Engineer: How does an antibody cover exposed aromatic and aliphatic side chains while also satisfying the carboxylates and strand backbone beside them? That is the problem at this site on an ester cyclase from Actinomycetes.

The target sequence is: MHQELRDFYRLYLEMVNSHEFARIGEFFHDTIDFNGTSLTRDDMAAWMRGNIAAVPDLWLTADEPIVEGSRLAVRIIISGTPQQEWLGLAPNGATVTFSETAFYEVEEGRFRSIRNLMDMDSLRAQLLA

The starting Fv is: VH: EVQLLESGGRLVQPGGSLTLSCAASGFYYLILYDSWLRQAPGKGLEWVSGIKVSSGTTYYAASVKGRFTISRDNSKNTLYLQMNSLTADDTAVYYCAKTLLFLPGNYALVYWGQGTLVTVSS VL: DIQMTQSPSTLSASVGDRVNITCRASQSISNKLAWYQQKPGKAPKFLMYKASILQTGVPSRFSGSGSGTEFTLTISSLQPDDFATYYCQHTGSPLATFGQGTKVEIK

Modelled complex:
């Protein structure tokens, strides 16, 4: 049970890190609740493609997910070197590293909801230096 | 939970000036675009002005261009509208509204404030 | 500039009726359309975007359809809470353009 969700999350991050966003339907329902807003999985794929366009070397690693039933809590470490405006911030040539905390609900083998928060203060400090 | 609160609406005389503000509280996951809209009594919604949060690029409706100035204080997460040379046609409830960064190319107004009334009358 | 035209301006209906509200764009906007509900004395409430993607908490009796220049908001069985004014918006530009509104009144 819990190992299946950990394997699911590992495969999800592999898809994200390999930029295989055409595979988004393997991990997301047609629509999901993203931080209280209903978005389509195509919106999620477009968001991911935009991040790679801005940060071609973007890389995500995660601590082992905390699993309870169909829910996951994950600490994610994000690294990359922005080449253009990203997340509202101008690049400065630095490679940045910062964290994201995310909570997921998985329903019938796909994400149903996501609640996340990025450490934008850390990102901003690295790009303003 | 995101909450938006407009303030500064009051009675002013024609030709007068007024500054509106919109304070935001709660979790603010990446806002792309801030807008001011207005609604005259008994009338529909009219977009007034907008500002892109990252670049500071501003946009104005023709009816207010040259008279109104939109700005943000990013450290306070507060949106402003400076209104000058006011006329009776500017009488309305003014709303702030926000779009989300993760909706690329889509300016749907996801979050709305409660509104503040501006009355321009002698 | 893209102009949005709603019809009808006012619609009288009874609880339980199926209601259709039409929004027409002066040129193609693909699916870049949002719908809002506004009750008297209240701020507009965001209902859906991309013509048909319903927001969390919006009752399933609400649906949207259309693309290009013609769009429809449907309420399949009108409830007392649905008597309000509905607005469409072209969302493809930072310069928001709204329809003039459709007021749904009790018959």
């Amino acid at each position: 049970m819990h190992q299946e969700l950990r394997d699911f999350y590992r495969l999800y991050l592999e898809m994200v890190n390999s930029h295989e966003f055409a595979r988004i339907g393997e991990f997301f329902h047609d629509t999901i609740d993203f931080n209280g807003t209903s978005l389509t999985r195509d919106d999620m794929a477009a968001w991911m493609r935009g991040n790679i366009a801005a940060v071609p070397d973007l890389w995500l690693t995660a601590d082992e997910p905390i699993v309870e039933g169909s829910r996951l809590a994950v600490r994610i470490i994000i690294s990359g070197t922005p080449q253009q405006e990203w997340l509202g911030l101008a690049p400065n040539g630095a490679t940045v590293t910062f964290s994201e905390t995310a909570f997921y609900e998985v329903e019938e083998g796909r994400f149903r909801s996501i609640r996340n928060l990025m450490d934008m203060d850390s990102l901003r400090a690295q790009l303003l230096a | 939970e995101v909450q938006l609160l407009e303030s500064g609406g009051r009675l002013v005389q024609p030709g007068g000036s007024l500054t509106l503000s919109c304070a935001a509280s709660g979790f603010y996951y990446l806002i792309l675009y801030d807008s001011w809209l207005r609604q005259a009594p008994g009338k529909g919604l009219e977009w007034v002005s907008g500002i892109k949060v990252s670049s500071g690029t501003t946009y104005y409706a023709a009816s207010v261009k040259g008279r109104f100035t939109i700005s943000r204080d990013n450290s306070k997460n507060t949106l402003y509208l400076q209104m000058n040379s006011l006329t009776a046609d500017d009488t309305a409830v003014y709303y702030c509204a926000k779009t989300l960064l993760f909706l690329p190319g889509n300016y749907a107004l996801v979050y709305w404030g409660q509104g503040t009334l501006v009355t321009v009358s002698s | 500039d893209i102009q949005m035209t709603q019809s009808p301006s006012t619609l009288s209906a009874s609880v339980g009726d199926r209601v259709n509200i039409t929004c027409r764009a002066s040129q193609s906007i693909s699916n870049k359309l949002a719908w809002y509900q506004q009750k008297p004395g209240k701020a507009p409430k965001f209902l859906m975007y991309k013509a048909s993607i319903l927001q969390t908490g919006v009752p399933s009796r609400f649906s949207g359809s259309g693309s290009g220049t013609e769009f429809t908001l449907t309420i399949s069985s009108l409830q007392p809470d649905d008597f309000a004014t509905y607005y469409c918006q072209h969302t493809g530009s930072p310069l928001a353009t709204f329809g003039q509104g459709t007021k749904v009144e009790i018959k």

Analyst: All structures and outcomes here are computed, with nothing measured in a laboratory. Numbering is sequential along each chain; binder residues are marked heavy or light, and the rest are the target's. Each variant is compared with the template, the best design so far.

Engineer: What does heavy Leu30Lys + heavy Leu100Ser + light Tyr49Ile do?

Analyst: Heavy Leu30 rests against Trp47, Leu87 and Met120, and heavy Leu100 against Thr37. Light Tyr49, a framework residue, covers Leu39 and hydrogen-bonds to Asp43 and the Thr40 backbone. The variant ranks far worse, with no reliable pose. Lost hydrophobic contact and lost hydrogen bonds may both contribute.

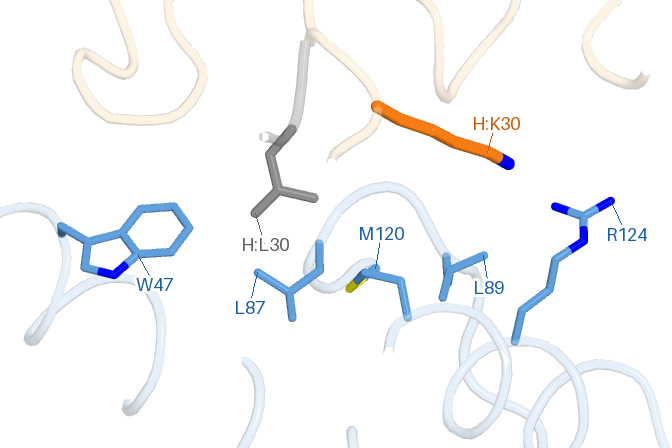
Heavy Leu30Lys overlaid on the template's pose near Trp47, Leu87 and Met120, with the old side chain gray, the new orange and the target blue. Throughout, dashed lines are the polar contacts of just the one model drawn; the description keeps to bonds found in a majority of the models.

Engineer: And heavy Ser54Thr + heavy Tyr111Asp?

Analyst: Heavy Ser54 in CDR-H2 hydrogen-bonds to Glu85 and touches Gly88; heavy Tyr111 grazes Thr37. The result is about level, so the template stays. Threonine, also a hydroxyl donor, keeps both contacts, while the aspartate finds no steady partner.

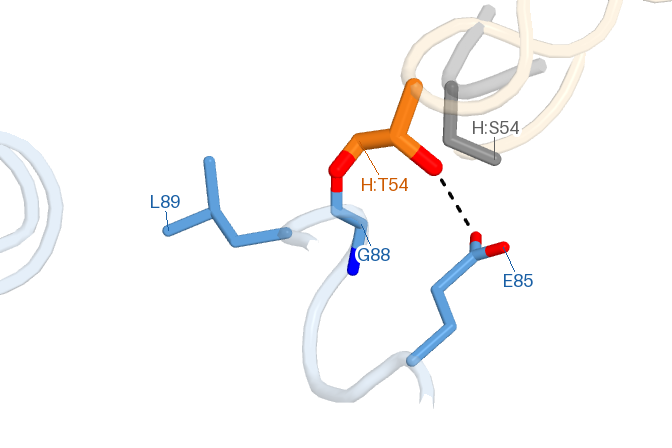
Heavy Ser54Thr beside Glu85 and Gly88.

Engineer: What about heavy Tyr29Glu + light Tyr49Ile + light Lys50Tyr?

Analyst: Heavy Tyr29 contacts Phe34 and Asn116. Light Lys50 joins light Tyr49 in bonding to Thr40 and forms a salt bridge with Asp43. This scores far below the template and cannot be placed confidently, plausibly because Asp43 loses both partners.

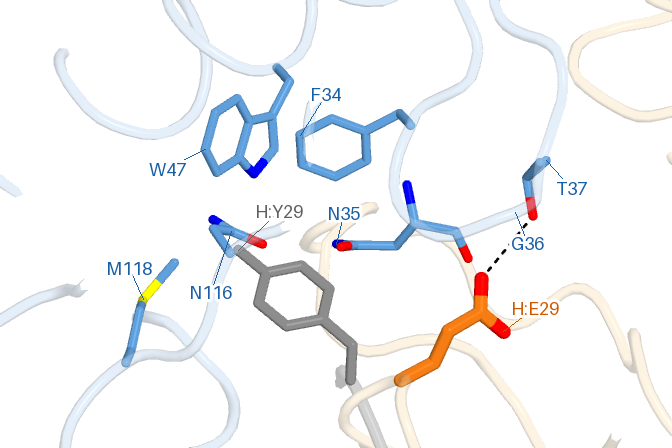
Heavy Tyr29Glu near Phe34 and Asn116.

Engineer: How does heavy Leu101Tyr + light Ile53Val fare?

Analyst: Heavy Leu101 in CDR-H3 lies against Trp47 and Leu87, and light Ile53 in CDR-L2 against Thr40. The pair comes out ahead in the prediction and becomes the template. Tyrosine meets Phe34 instead, valine keeps Thr40, and light Leu54 loses its backbone bond to Ser38. Aromatic packing may help, but neither replacement is isolated.

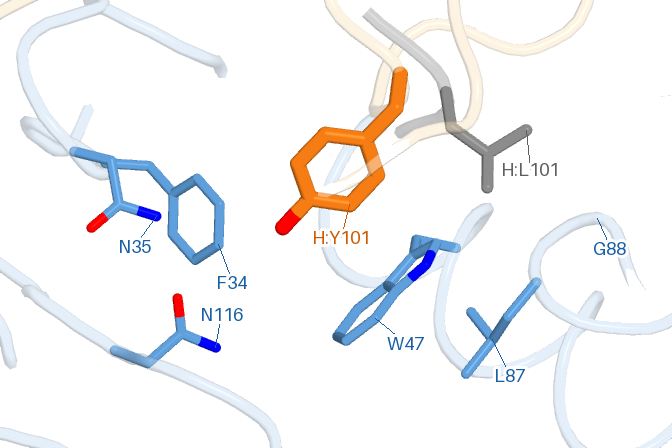
Heavy Leu101Tyr among Phe34, Trp47 and Leu87.

Engineer: Take heavy Tyr29Trp + light Tyr49Asn + light Leu54Glu + light Gln55Leu.

Analyst: Heavy Tyr29 now touches Met118, and light Tyr49 still holds Thr40 and Asp43. Light Leu54 brushes Ser38, whose backbone bonds to light Gln55. The variant ranks far worse, without a dependable pose. Asparagine probably lacks tyrosine's reach, and leucine's side chain cannot hydrogen-bond.

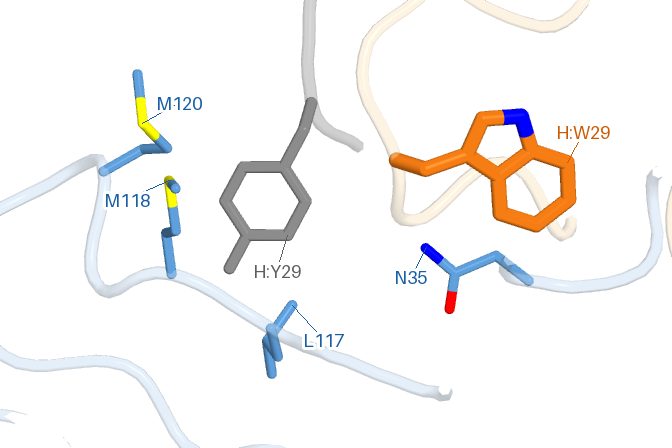
Heavy Tyr29Trp overlaid on the template's pose near Met118.

Engineer: And heavy Tyr29Val + light Tyr49Trp?

Analyst: These remove the same tyrosines, from Met118 and from Leu39, Thr40 and Asp43. Predicted affinity is lower. The pose shifts, valine meets Asn35, and tryptophan keeps only Leu39, while light Lys50 loses its Thr40 bond. A larger ring apparently cannot stand in for the hydroxyl.

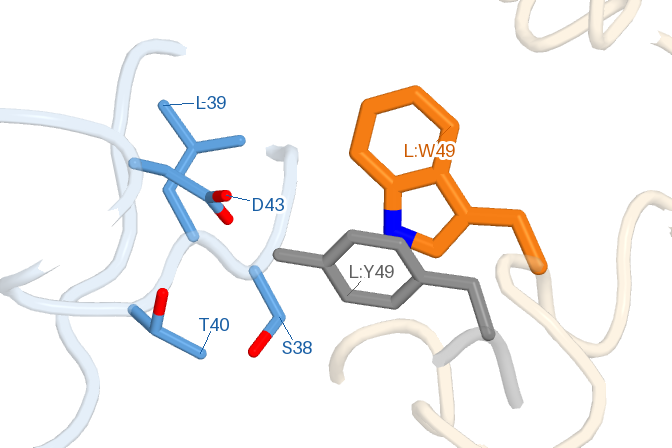
Light Tyr49Trp beside Leu39, Thr40 and Asp43.

Engineer: What happens with heavy Tyr29Ser + heavy Phe102Ile + light Tyr49Phe + light Lys50Glu?

Analyst: Heavy Phe102 sits against Phe34, Leu39 and Trp47, heavy Tyr29 against Met118, and the light pair holds Thr40 and Asp43. This comes out behind. Serine touches Asn35 and isoleucine adds Met44, but phenylalanine retains only Leu39, and glutamate lies close to Asp43. Charge repulsion and missing hydrogen bonds are likely costs.

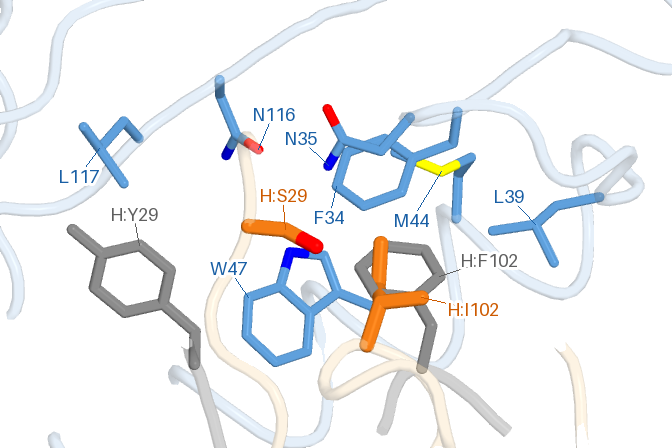
Heavy Phe102Ile + heavy Tyr29Ser with Phe34, Asn35, Met44 and Trp47.

Engineer: Consider heavy Leu30Trp + heavy Phe102Trp + light Tyr49Val + light Gln55Met.

Analyst: Heavy Leu30 now only skims Leu87, heavy Phe102 covers the Phe34 patch, and the light residues bond to Ser38, Thr40 and Asp43. The variant scores far below the template, its placement uncertain. The tryptophans may crowd the interface just as its polar anchors disappear.

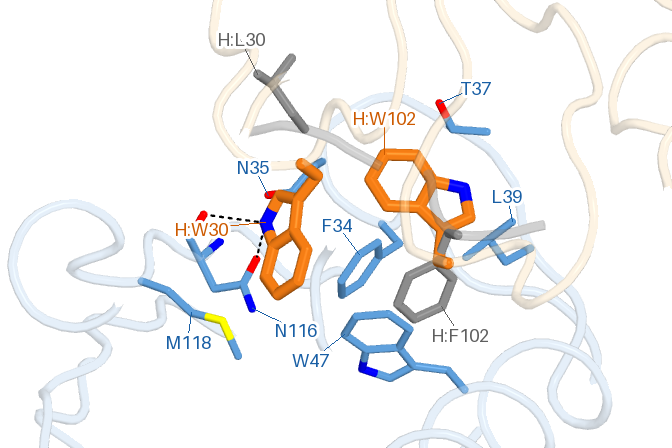
Heavy Phe102Trp + heavy Leu30Trp with Phe34, Leu39 and Trp47.

Engineer: What of heavy Tyr29Asp + heavy Phe102Asp + light Tyr49Thr?

Analyst: Between them, these rings cover Met118, Phe34, Leu39, Trp47 and Asp43. Predicted affinity is far lower, and no clear pose emerges. Burying a carboxylate against hydrophobic side chains would cost it its water without supplying a partner.

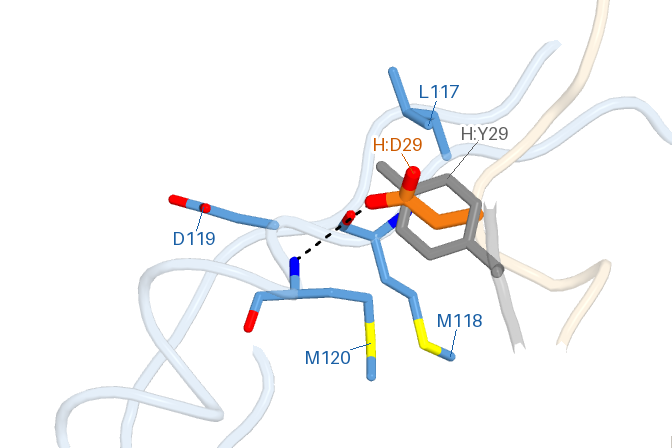
Heavy Tyr29Asp near Met118 and Asp119.

Engineer: And heavy Leu100Tyr + heavy Phe102Asp + light Gln55Met?

Analyst: Both heavy residues touch Leu39, the phenylalanine also meets Phe34 and Trp47, and light Gln55 bonds to Ser38. This falls far behind, with no trustworthy pose even though light Tyr49 remains. Charge in the hydrophobic patch is again a suspect.

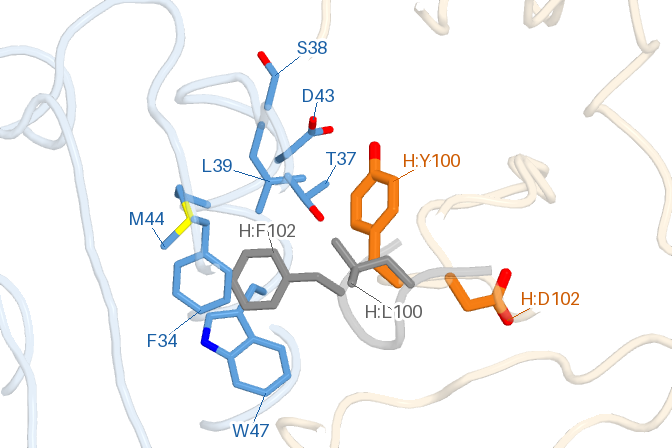
Heavy Leu100Tyr + heavy Phe102Asp with Phe34, Leu39 and Trp47.

Engineer: How about heavy Leu100Ser + heavy Tyr101Gly + heavy Phe102Ile + light Lys32Tyr?

Analyst: The heavy trio covers Leu39, Phe34 and Trp47; light Lys32 has no stable contact. It ranks worse. Isoleucine again adds Met44, but serine hardly reaches Thr37, and neither glycine nor the new tyrosine engages. Shrinking heavy positions 100 and 101 probably sacrifices too much packing.

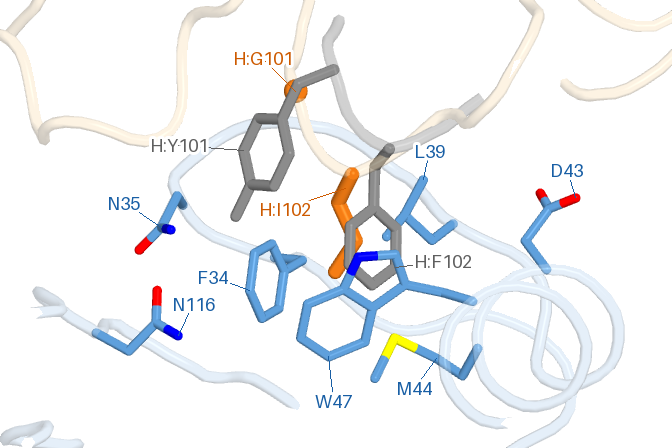
Heavy Phe102Ile + heavy Tyr101Gly with Phe34, Met44 and Trp47.

Engineer: What does heavy Phe102Ile + heavy Pro104Thr + light Lys32Leu + light Val53Tyr give?

Analyst: Heavy Phe102 contacts Phe34, Leu39 and Trp47, light Val53 contacts Thr40, and the other two lack steady partners. The variant scores above the template and replaces it. Isoleucine adds Met44 and tyrosine adds Thr31, while threonine and leucine stay unengaged. Heavy Tyr101 gains a bond to the Leu87 backbone, and Ser38 bonds to light Leu54 instead of light Thr56. Broader packing may explain the gain, though the credit cannot be divided.

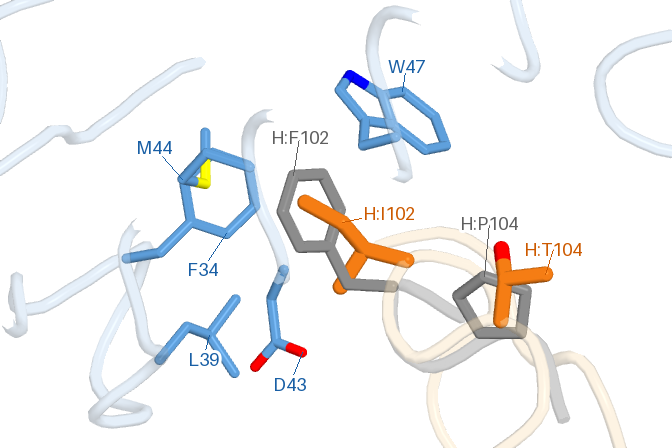
Heavy Phe102Ile + heavy Pro104Thr with Leu39, Met44 and Trp47.

Engineer: And heavy Leu30Asp + light Tyr53Ile?

Analyst: Here heavy Leu30 leans on Leu87 and Met120, and light Tyr53 spans Thr31 and Thr40. The pair comes out behind. Aspartate makes no lasting contact and isoleucine keeps only Thr40, so reduced packing at either position could be responsible.

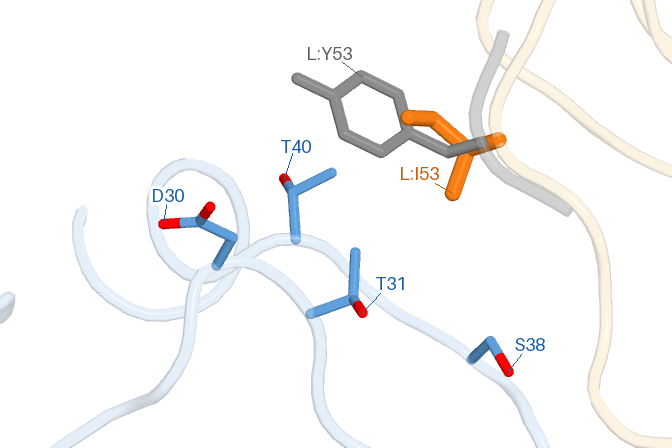
Light Tyr53Ile beside Thr31 and Thr40.

Engineer: Take heavy Tyr101Phe + light Leu54Pro + light Thr56Tyr.

Analyst: Heavy Tyr101 lies on Trp47 and Leu87, bonding to the latter's backbone. The light Leu54 backbone bonds to Ser38, and light Thr56 grazes Asp33 and Ser38. This ranks far worse. Phenylalanine keeps the packing and the new tyrosine meets Asp33, but both hydrogen bonds vanish. Proline, which lacks a backbone NH and restricts the loop, may suit this strand poorly.

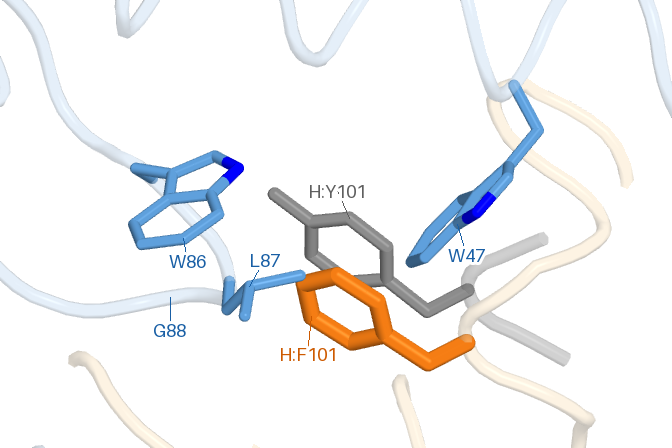
Heavy Tyr101Phe near Trp47 and Leu87.

Engineer: What about heavy Ser54Gly + heavy Tyr101Asp + heavy Leu103Phe + heavy Val110Gln?

Analyst: In order, the old residues touch Glu85 and Gly88, Trp47 and Leu87, Leu39, and, faintly, Thr37. Predicted affinity is far lower, with the pose unresolved. Aspartate facing Trp47 and Leu87 is one plausible cause.

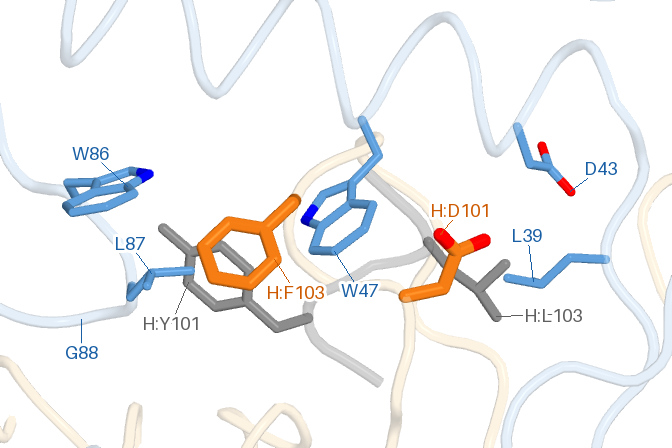
Heavy Tyr101Asp + heavy Leu103Phe with Leu39, Trp47 and Leu87.

Engineer: How does heavy Tyr29Leu + heavy Ser54Asn fare?

Analyst: Heavy Tyr29 now contacts Phe34, Asn35, Asn116 and Leu117, and heavy Ser54 bonds to Glu85. It scores below the template. Leucine keeps only Asn35, while asparagine trades Glu85 for the Leu87 backbone. Either loss could matter.

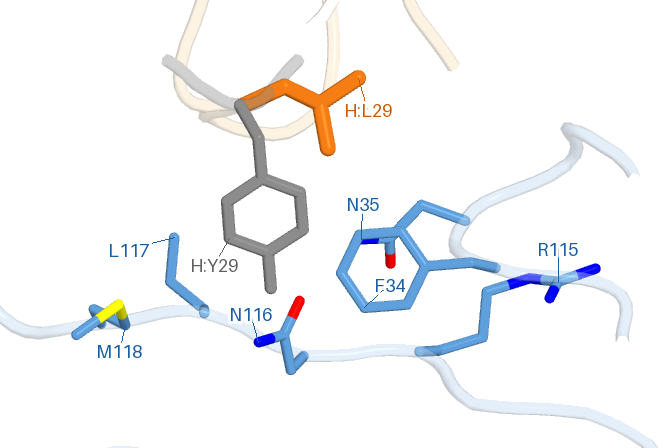
Heavy Tyr29Leu near Phe34, Asn35, Asn116 and Leu117.

Engineer: And heavy Tyr29Leu + heavy Leu32Lys + heavy Tyr101Leu?

Analyst: Heavy Tyr29 has those same contacts, heavy Leu32 has no steady ones, and heavy Tyr101 holds Trp47 and Leu87. This ranks better and becomes the template. Heavy Leu29 again keeps only Asn35, heavy Lys32 stays unengaged, and heavy Leu101 retains the packing without the hydrogen bond. The contacts do not explain the gain, but it hints that heavy Ser54Asn is the previous variant's liability.

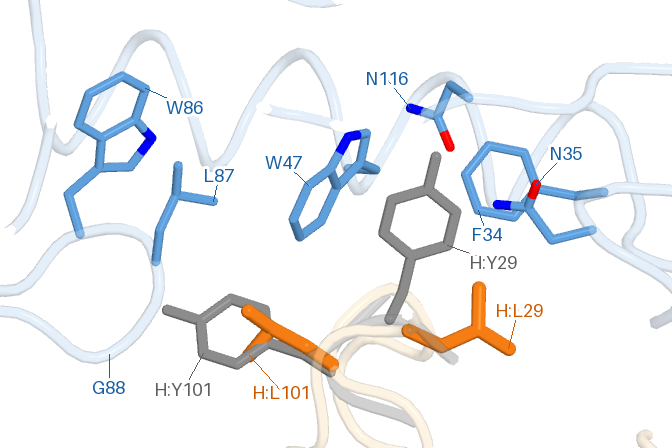
Heavy Tyr29Leu + heavy Tyr101Leu with Asn35, Trp47 and Leu87.

Engineer: Which design is best overall?

Analyst: That one, which ranks far better than the start. It carries heavy Tyr29Leu + heavy Leu32Lys + heavy Phe102Ile + heavy Pro104Thr + light Lys32Leu + light Ile53Tyr, with heavy position 101 back at leucine.

Its sequence is: VH: EVQLLESGGRLVQPGGSLTLSCAASGFYLLIKYDSWLRQAPGKGLEWVSGIKVSSGTTYYAASVKGRFTISRDNSKNTLYLQMNSLTADDTAVYYCAKTLLILTGNYALVYWGQGTLVTVSS VL: DIQMTQSPSTLSASVGDRVNITCRASQSISNLLAWYQQKPGKAPKFLMYKASYLQTGVPSRFSGSGSGTEFTLTISSLQPDDFATYYCQHTGSPLATFGQGTKVEIK

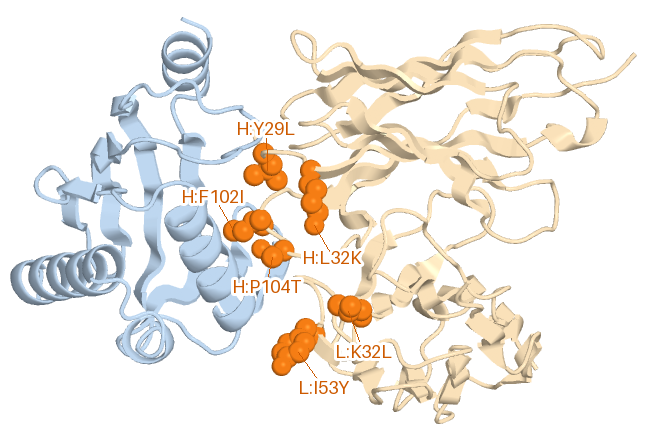
The final complex, with the target pale blue, the binder pale orange and side chains that differ from the start as orange spheres.

Engineer: So what does this target want from a binder?

Analyst: The predictions favor a hydrophobic CDR-H3 flanked by polar anchors. Heavy Ile102 covers Phe34, Leu39, Met44 and Trp47, heavy position 101 offers leucine or tyrosine to Trp47 and Leu87, and heavy Leu30 and heavy Leu100 extend the packing. Light Tyr49 and light Lys50 supply a hydroxyl-bearing ring and a positive charge for Thr40 and Asp43. Light Tyr53 spans Thr31 and Thr40, light Gln55 and the light Leu54 backbone hold Ser38, and a small hydroxyl residue at heavy position 54 meets Glu85.

Variants rank worse when they replace light Tyr49, put carboxylates against the hydrophobic patch or beside Asp43, strip down heavy positions 100 and 101, or place proline at light position 54. Each of those replacements comes bundled with others, so these cautions remain inferences.